Client: The target is a bacterial Rieske 2Fe-2S domain-containing protein: MAAPLPLLLCRLDELADGAARGFDPAGCGQDSILMVRQGTHLYGYRDLCPHYGDTPMAWRRHAYLNADGTHIVCAAHGALFEIDSGACVRGPCLGQALTPIALTVDASGNVLLTSD

My starting antibody Fv is: VH: DVQLQESGPSLVKPSQTLSLTCSVTGDTVEYLFLSWIRKFPGNRLEYMGYVDVEGDTEYNPSLKSRISITRDTSKNQYYLDLNSVTTEDTATYYCANIPLEYWGQGTLVTVSA VL: DIVLTQSPATLSVTPGNSVSLSCRASQSIESWLHWYQQKSHESPRLLIKYASTRVSGIPSRFSGSGSGTDFTLSINSVETEDFGMYFCQQSYGFPPTFGGGTKLEIK

Co-folded model of the target and the binder:
């Protein structure tokens, strides 16, 4: 039985401004979605490095950002990505981008996955 | 493929600084996060810390006052300095990428008077 | 630090038999648990990531299970090349930590 969309991922206030977090909505034991908050904006992407098409981005739980919080990083290959577009700006993935995920925040502050 | 190899002295005296080099070769060497891990006699492994692709570091709190990890990207080399060593620092030292998939061969460092 | 306790410390097994190695965490680490093999005079080799995902090129006789605090590495029909040390490692928190290891040896 598949969970229907839209799917609740978290509450907005559970993710601090400037923080990132992974999600495993299918319950497979490995995160498949990453999310980054910048102010009131949320940016969601597949947890999948485009370099080889199947490489997870984080080496440890929720570790999706570089040290100063300015870029999304693939720990395996060191690629850096723009938070607000997913575009690769450094490393072996230049010319490629993360796959965006459609997210919404409802009036009650729930963060919902609305399509895949 | 990525290949890693540790080098440095095999014997260090107490109170001295242990200094090791990790030389990296292969396809994507300029993009590595580089970790140092050590294995003590008795097979206990300890993660020491890493340096990221921008040169920022995070260290095991147990070593924070004594450890420094640096890199020279023009030489594809990474360095471990561990200050004020004692015989309890005797171990086999490894460098590895993150997520700890590619490891060097390891180098035994004995700390002895 | 998150403590990982591996048991048993040593397993003696006749090739062809199956074994299970245990790793227990001092707190929930969800599925952020990884398994390594280290043979004598070799570097560690990653076998299983995220509790149950076998790394490409690792024989299918290796499998991982568990979540939370209790994890198992299973080796179905042990081969002579499988003898050596096995370590679990968590990446839930910093620093990453390792279990004390299980030595798999010929009976």
């Amino acid at each position: 039985m598949a969970a229907p969309l839209p799917l609740l991922l978290c509450r907005l206030d559970e993710l601090a401004d400037g923080a990132a977090r992974g999600f495993d909505p299918a319950g497979c034991g490995q995160d498949s979605i990453l999310m980054v908050r910048q102010g009131t904006h949320l940016y969601g992407y597949r947890d999948l490095c485009p370099h080889y098409g199947d490489t997870p981005m984080a080496w440890r739980r929720h570790a999706y950002l570089n040290a100063d919080g300015t870029h999304i990083v693939c720990a395996a290959h060191g690629a850096l990505f723009e938070i607000d577009s997913g575009a690769c700006v450094r490393g072996p993935c230049l010319g490629q981008a993360l796959t965006p995920i459609a997210l919404t925040v409802d009036a009650s502050g729930n963060v919902l996955l609305t399509s895949d | 493929d990525v290949q890693l190899q540790e080098s440095g002295p095999s014997l260090v005296k107490p109170s001295q600084t242990l200094s090791l080099t990790c030389s990296v070769t292969g396809d994507t060497v300029e993009y590595l996060f580089l970790s140092w891990i050590r294995k003590f006699p008795g097979n206990r492994l300890e993660y020491m810390g890493y340096v990221d692709v921008e040169g920022d570091t995070e260290y095991n709190p147990s070593l924070k006052s004594r450890i420094s990890i640096t890199r020279d990207t023009s030489k594809n080399q990474y360095y471990l300095d561990l200050n004020s060593v004692t015989t309890e620092d005797t171990a086999t030292y490894y460098c590895a990428n993150i997520p700890l998939e590619y490891w060097g061969q390891g180098t035994l460092v004995t700390v002895s008077a | 630090d998150i403590v990982l306790t591996q048991s048993p410390a040593t397993l003696s097994v006749t090739p062809g038999n199956s074994v299970s190695l245990s790793c227990r965490a001092s707190q929930s680490i969800e599925s952020w648990l990884h398994w390594y093999q280290q043979k004598s005079h070799e570097s560690p080799r990653l076998l299983i990531k995220y509790a149950s995902t076998r790394v490409s090129g690792i024989p299918s006789r290796f499998s991982g299970s568990g979540s939370g605090t209790d994890f198992t590495l299973s080796i179905n029909s042990v081969e002579t090349e499988d003898f050596g040390m096995y370590f679990c490692q968590q990446s839930y928190g910093f620093p990453p930590t390792f279990g004390g290891g299980t030595k798999l040896e010929i009976k």

How does it sit?

Consultant: All structures and binding effects here are computational estimates awaiting experimental confirmation. Numbering is sequential along each chain; HC and LC mark the antibody's heavy and light chains, and unmarked residues are the target's.

Trp59 is surrounded by HC Tyr47, Tyr50 and Ile98 and LC Phe94 and Pro96. Arg60 and Arg61 lie against LC Trp32 and form salt bridges with HC Glu58 and LC Glu30, respectively. The first two HC loops cover a patch including Val73, Gly78 and Leu80.

Client: What happens with HC Y31R plus LC S31A?

Consultant: The variant underperforms in silico. In CDR-H1, arginine keeps tyrosine's backbone hydrogen bond to Gly78 and its contacts with Gly91 and Pro92, while the LC alanine still touches Gly29. These unchanged contacts don't explain the loss.

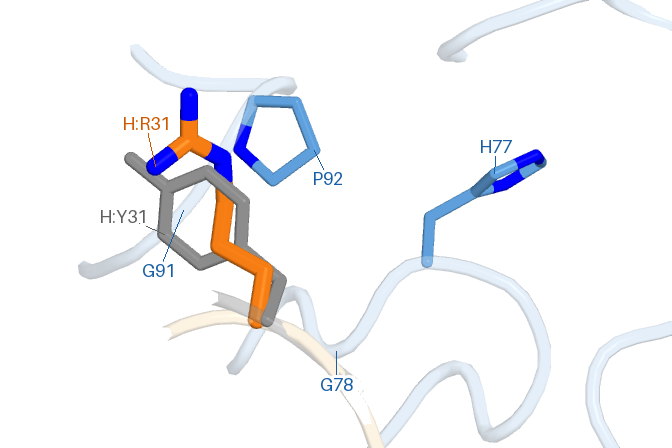
HC Y31R near target His77, Gly78, Gly91 and Pro92, with the old side chain gray, the new orange and the target blue. In every panel, a dashed line is a polar contact in that particular model; some don't hold up in repeat predictions, and the text doesn't count them.

Client: And HC Y31F?

Consultant: It is computed to be neutral. Phenylalanine makes no stable contact, which suggests the tyrosine's interactions contribute little here.

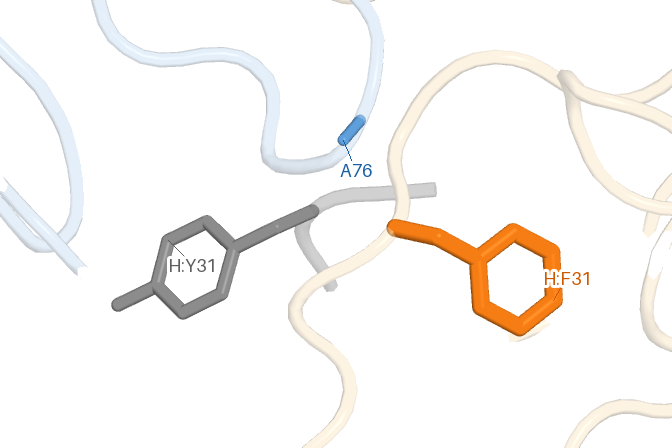
HC Y31F near target Ala76, with the old binder overlaid on the new pose.

Client: What about HC D56W and I98S with LC Y50S?

Consultant: That combination is computed to be strongly unfavorable, and no reliable binding mode emerges. The original residues touch Ala67, Trp59 and Gln30, respectively, and LC Tyr50 also hydrogen-bonds to the Ala58 backbone. The serines may leave cavities, but no substitution is isolated.

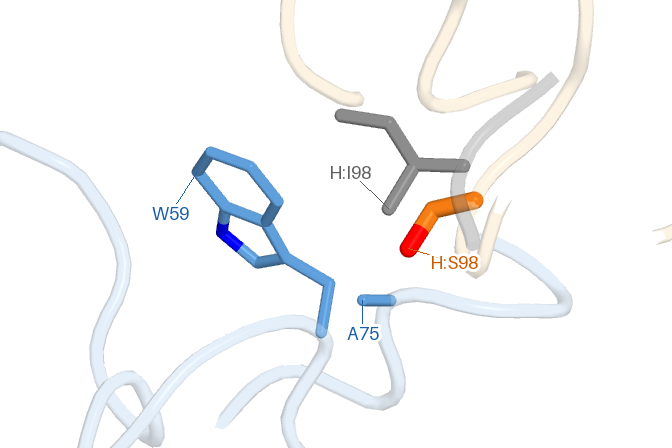
HC I98S beside target Trp59 and Ala75.

Client: HC Y31M and P99G with LC W32A?

Consultant: This variant underperforms badly in silico, and its placement is uncertain. Alanine removes the ring lying against Arg60 and Arg61, while glycine may loosen CDR-H3 where proline meets Ala76. Methionine could also contribute.

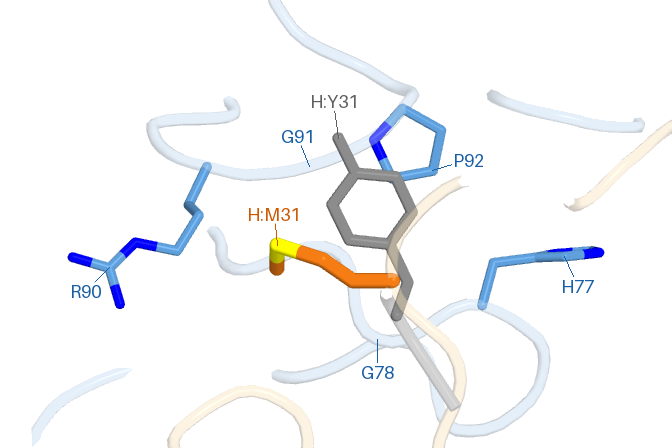
HC Y31M near target His77, Gly78, Arg90, Gly91 and Pro92.

Client: HC F33I and I98Q with LC S91E?

Consultant: Together they are computed to be unfavorable. Isoleucine keeps Ala75 but loses Val73. Both new polar residues touch Trp59, yet HC Tyr50 and LC Phe94 and Pro96 lose it. Despite some new contacts elsewhere, disturbing that hydrophobic enclosure may be costly.

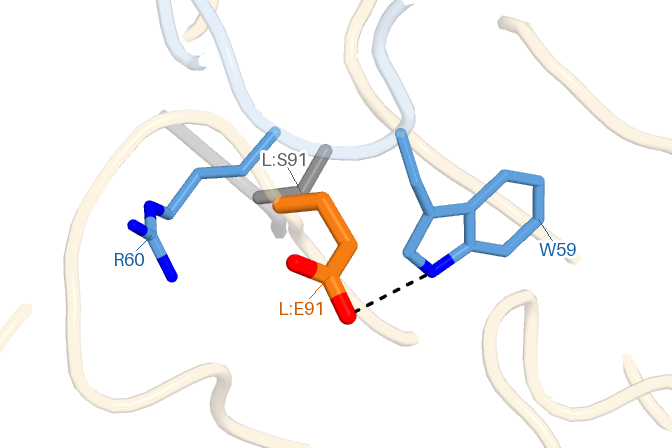
LC S91E beside target Trp59 and Arg60.

Client: How does HC Y50W fare?

Consultant: It underperforms in silico. The larger CDR-H2 ring still meets Trp59, and HC Pro99 now does too. The contacts reveal no cause, though tryptophan may fit this space less well.

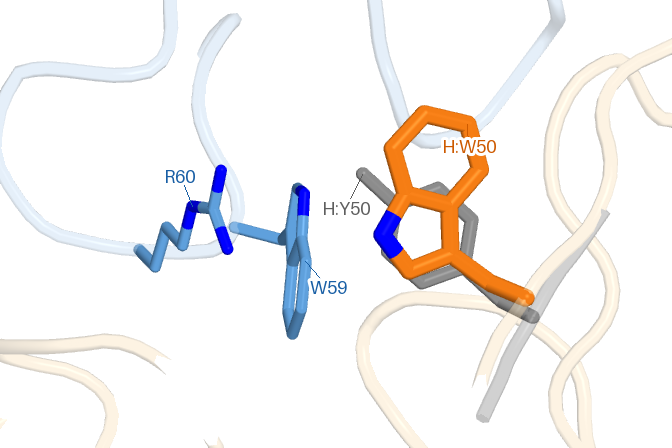
HC Y50W beside target Trp59 and Arg60.

Client: And LC W32Y?

Consultant: The substitution is computed to be highly unfavorable, leaving no dependable pose. In this design, tryptophan's broad face in CDR-L1 may support Arg60 and Arg61 better than a smaller ring can.

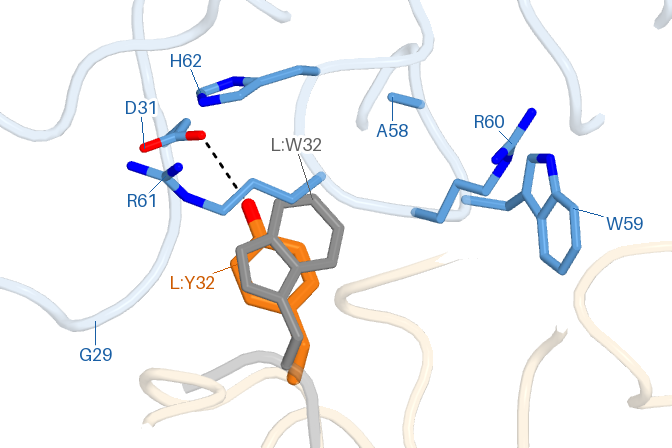
LC W32Y amid target Gly29, Asp31 and Ala58 through His62.

Client: What about HC Y50W with LC Y50H?

Consultant: The pair underperforms severely in silico, with no trustworthy pose. That exceeds the loss from HC Y50W alone, suggesting histidine adds harm, perhaps by failing to reproduce LC Tyr50's contact with Gln30 and bond to Ala58.

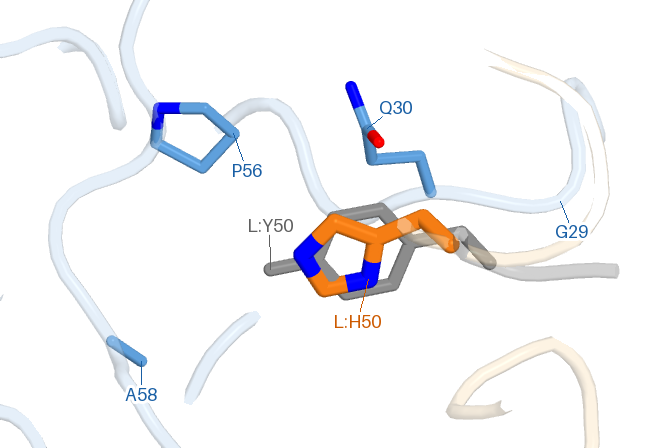
LC Y50H near target Gly29, Gln30, Pro56 and Ala58.

Client: HC F33P with LC E30D and W32N?

Consultant: This is computed to be very unfavorable, and the docking is unresolved. It removes the rings against Val73 and Ala75 and against the two arginines, and shortens the acid pairing with Arg61. Their separate effects are unknown.

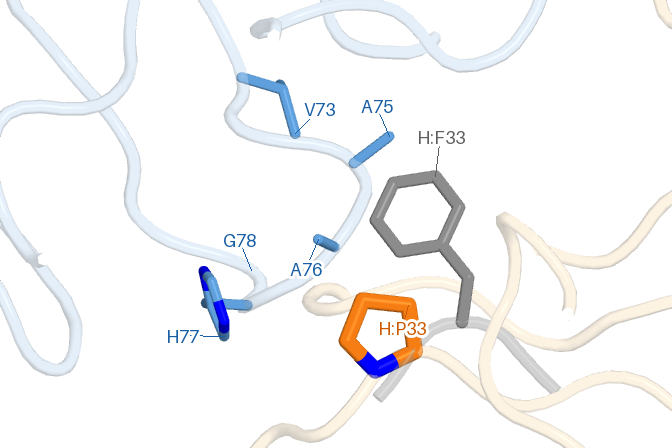
HC F33P near target Val73 and Ala75 through Gly78.

Client: What does HC P99R do?

Consultant: It outperforms the starting design in silico and becomes the running best. Arginine keeps the Ala76 contact and hydrogen-bonds to the Pro56 backbone, which proline's side chain cannot do. That bond from CDR-H3 plausibly outweighs LC Ser91 losing touch with Arg60.

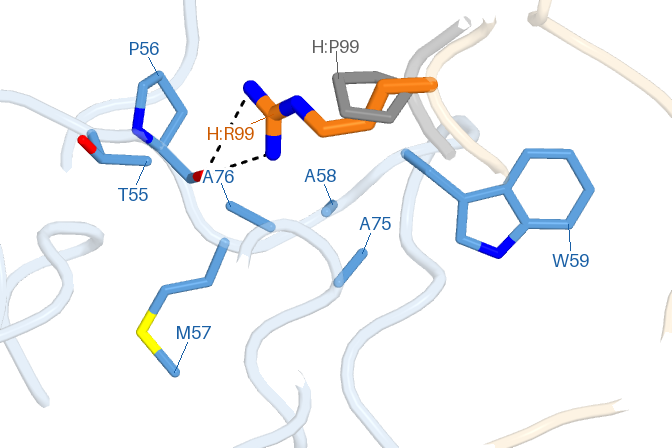
HC P99R near target Thr55 through Trp59, Ala75 and Ala76.

Client: On that background, HC Y31F with LC S91R and G93D?

Consultant: The trio is computed to be favorable and is carried forward. HC Phe31 adds His77 and restores the Gly78 backbone bond, which the running best had lost. LC Arg91 keeps serine's bonds to the Trp59 and Arg61 backbones and also lies against Trp59. LC Asp93, like glycine, only grazes Arg60. HC Y31F alone was neutral earlier, so the credit stays with the group.

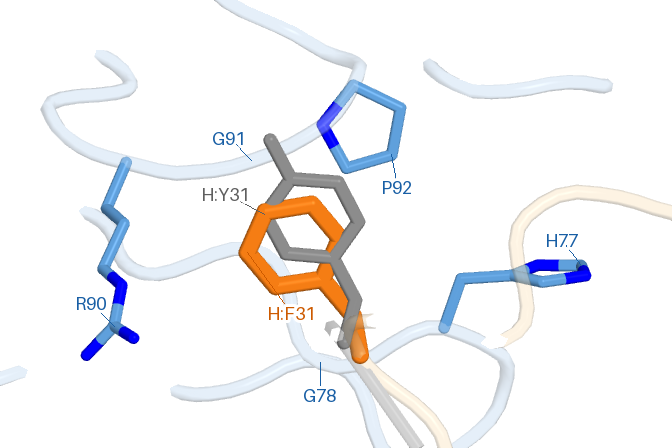
HC Y31F near target His77, Gly78, Arg90, Gly91 and Pro92.

Client: HC Y50H with HC I98Y?

Consultant: This underperforms the running best in silico. Both still touch Trp59, and tyrosine adds Ala76 and a bond to the Pro56 backbone. However, the pose shifts: HC Phe31 loses Gly91 and Pro92, and HC Phe33 loses Val73. Those losses may outweigh the gains.

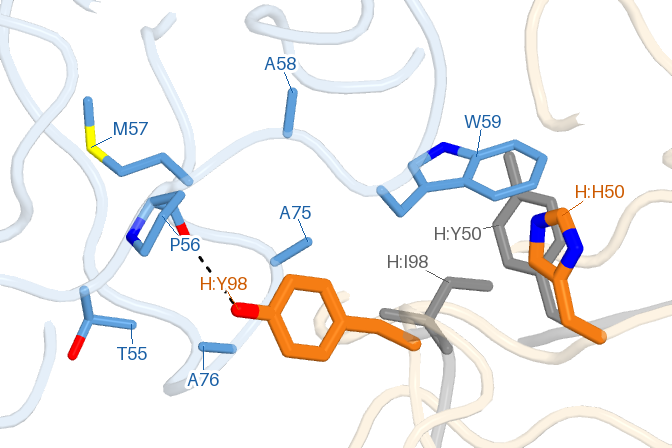
HC I98Y and Y50H near target Thr55 through Trp59, Ala75 and Ala76.

Client: HC F33N with LC W32Q and Y50H?

Consultant: The variant is computed to be markedly unfavorable and cannot be placed reliably. Polar residues replace the rings against Val73, both arginines and Pro56, probably sacrificing too much hydrophobic surface at once.

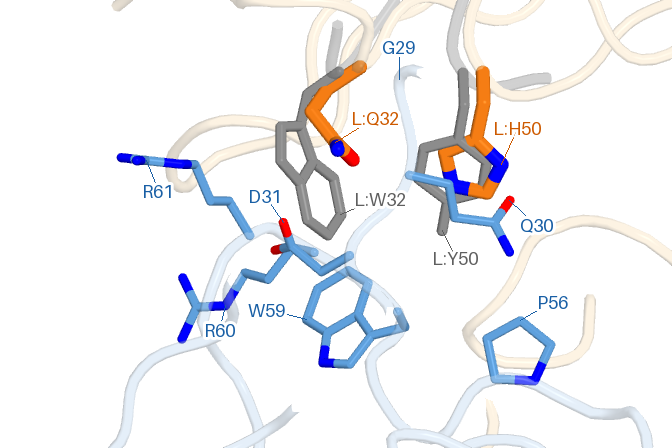
LC W32Q and Y50H near target Gly29 through Asp31, Pro56 and Trp59 through Arg61.

Client: And LC Y50F?

Consultant: It ties in silico, so the running best stays. Phenylalanine keeps Pro56 and adds Gln30, while HC Arg99 loses a contact with Ala75. The hydroxyl appears dispensable at this CDR-L2 position.

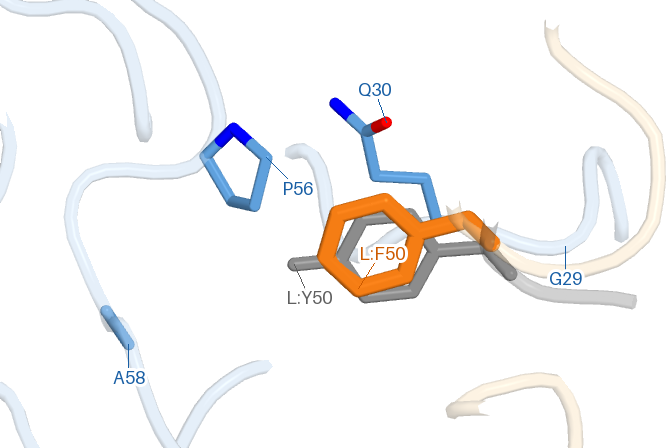
LC Y50F near target Gly29, Gln30, Pro56 and Ala58.

Client: HC F33P with HC V53Q?

Consultant: The pair outperforms the running best in silico and replaces it. Proline trades Val73 for His77 and Gly78. Glutamine keeps valine's Gly78 contact, reaches Val73 and Leu80, and hydrogen-bonds through its backbone to Arg90. The longer side chain may cover what the ring vacates, though neither substitution is isolated. Proline's earlier poor showing may reflect its companions.

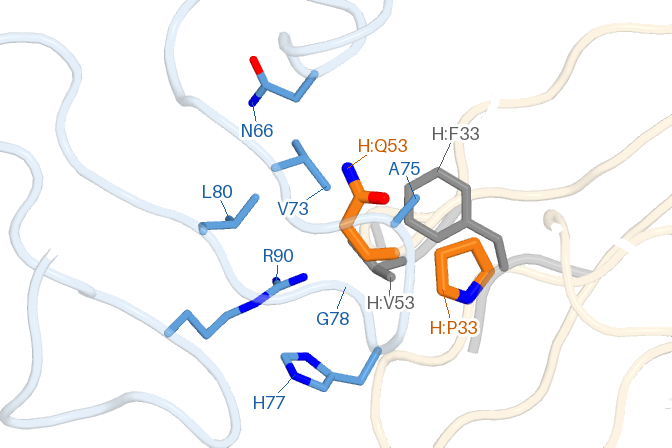
HC V53Q and F33P near target Asn66, Val73, Ala75, His77, Gly78, Leu80 and Arg90.

Client: LC Y92F with LC F94Y?

Consultant: They are computed to be neutral and are not kept. These CDR-L3 rings still meet Arg61 and the Trp59–Arg60 pair, respectively, so their hydroxyls seem to matter little.

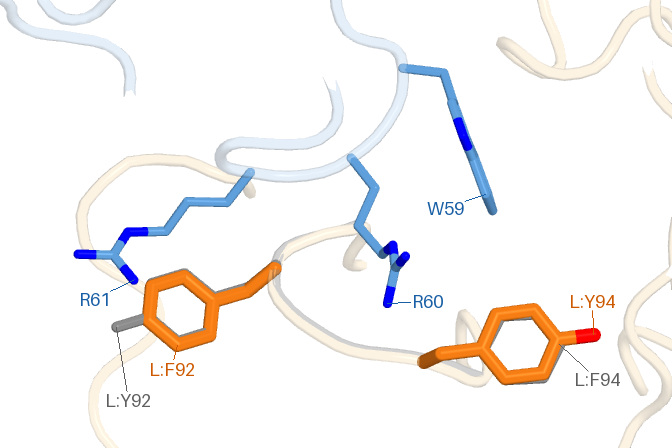
LC F94Y and Y92F beside target Trp59, Arg60 and Arg61.

Client: LC W32Y with LC D93G?

Consultant: The variant draws level in silico, leaving the running best unchanged. Tyrosine keeps Arg61 and loses Trp59 and Arg60, but hydrogen-bonds to Asp31, which may compensate. Glycine merely brushes Arg60, and aspartate has no lasting contact. Given its large earlier penalty, LC W32Y apparently depends on its surroundings.

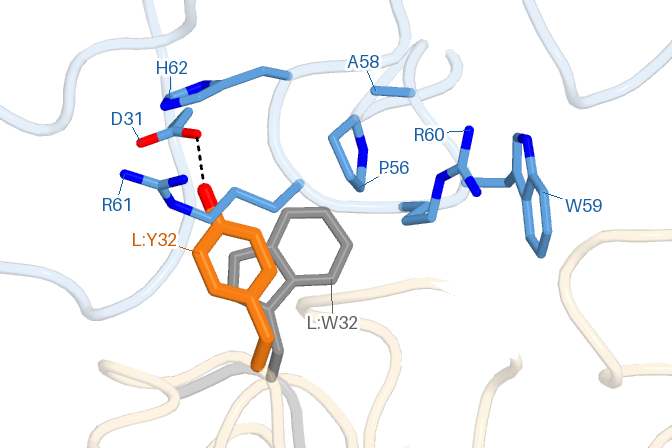
LC W32Y amid target Asp31, Pro56 and Ala58 through His62.

Client: And HC T28F?

Consultant: It is computed to make no real difference and is not adopted. Phenylalanine keeps threonine's Pro92 contact and adds His51 and His77, so extra contact does not guarantee stronger predicted binding.

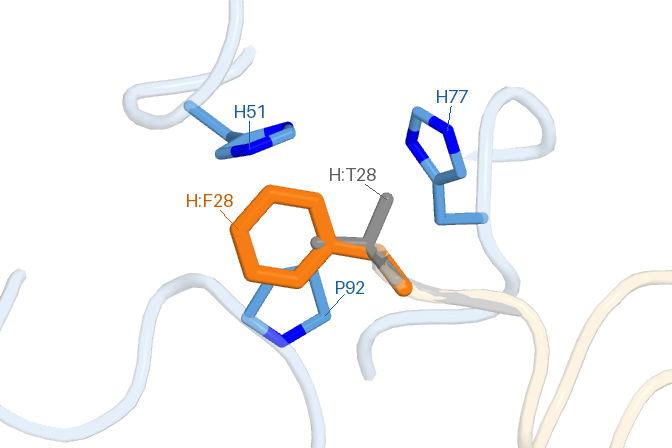
HC T28F beside target His51, His77 and Pro92.

Client: Which design is best overall?

Consultant: The one carrying HC Y31F, F33P, V53Q and P99R with LC S91R and G93D. It far outperforms the start in silico, with a confidently modelled interface: VH: DVQLQESGPSLVKPSQTLSLTCSVTGDTVEFLPLSWIRKFPGNRLEYMGYVDQEGDTEYNPSLKSRISITRDTSKNQYYLDLNSVTTEDTATYYCANIRLEYWGQGTLVTVSA VL: DIVLTQSPATLSVTPGNSVSLSCRASQSIESWLHWYQQKSHESPRLLIKYASTRVSGIPSRFSGSGSGTDFTLSINSVETEDFGMYFCQQRYDFPPTFGGGTKLEIK

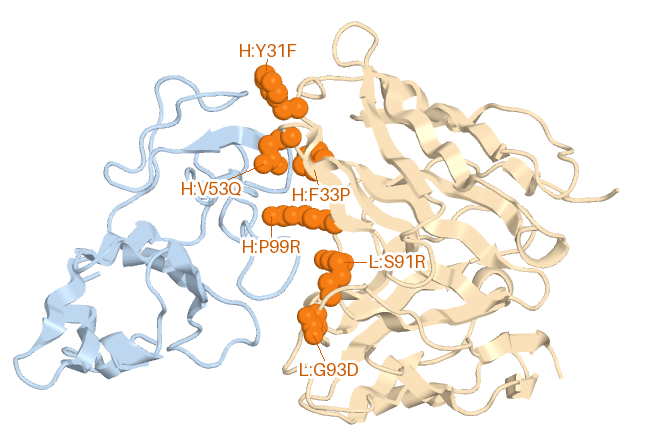
The final complex, with the target pale blue, the binder pale orange and side chains that differ from the start as orange spheres.

Client: What does this target want from a binder?

Consultant: The predictions favor enclosing Trp59 with HC Tyr50 and Ile98 and LC Phe94 and Pro96. Arg60 and Arg61 suit a broad ring at LC 32, most dependably tryptophan, flanked by the acids HC Glu58 and LC Glu30. LC 50 accepts tyrosine or phenylalanine.

The clearest single gain is HC Arg99, which reaches the Pro56 backbone. Other gains come as groups: HC Pro33 with Gln53 across Val73, Gly78 and Leu80, and HC Phe31 with LC Arg91 and Asp93.

The predictions argue against tryptophan at HC 50 and against combinations that put small or polar residues at HC 98, LC 32 or LC 50. Added bulk at HC 28 brings no computed benefit.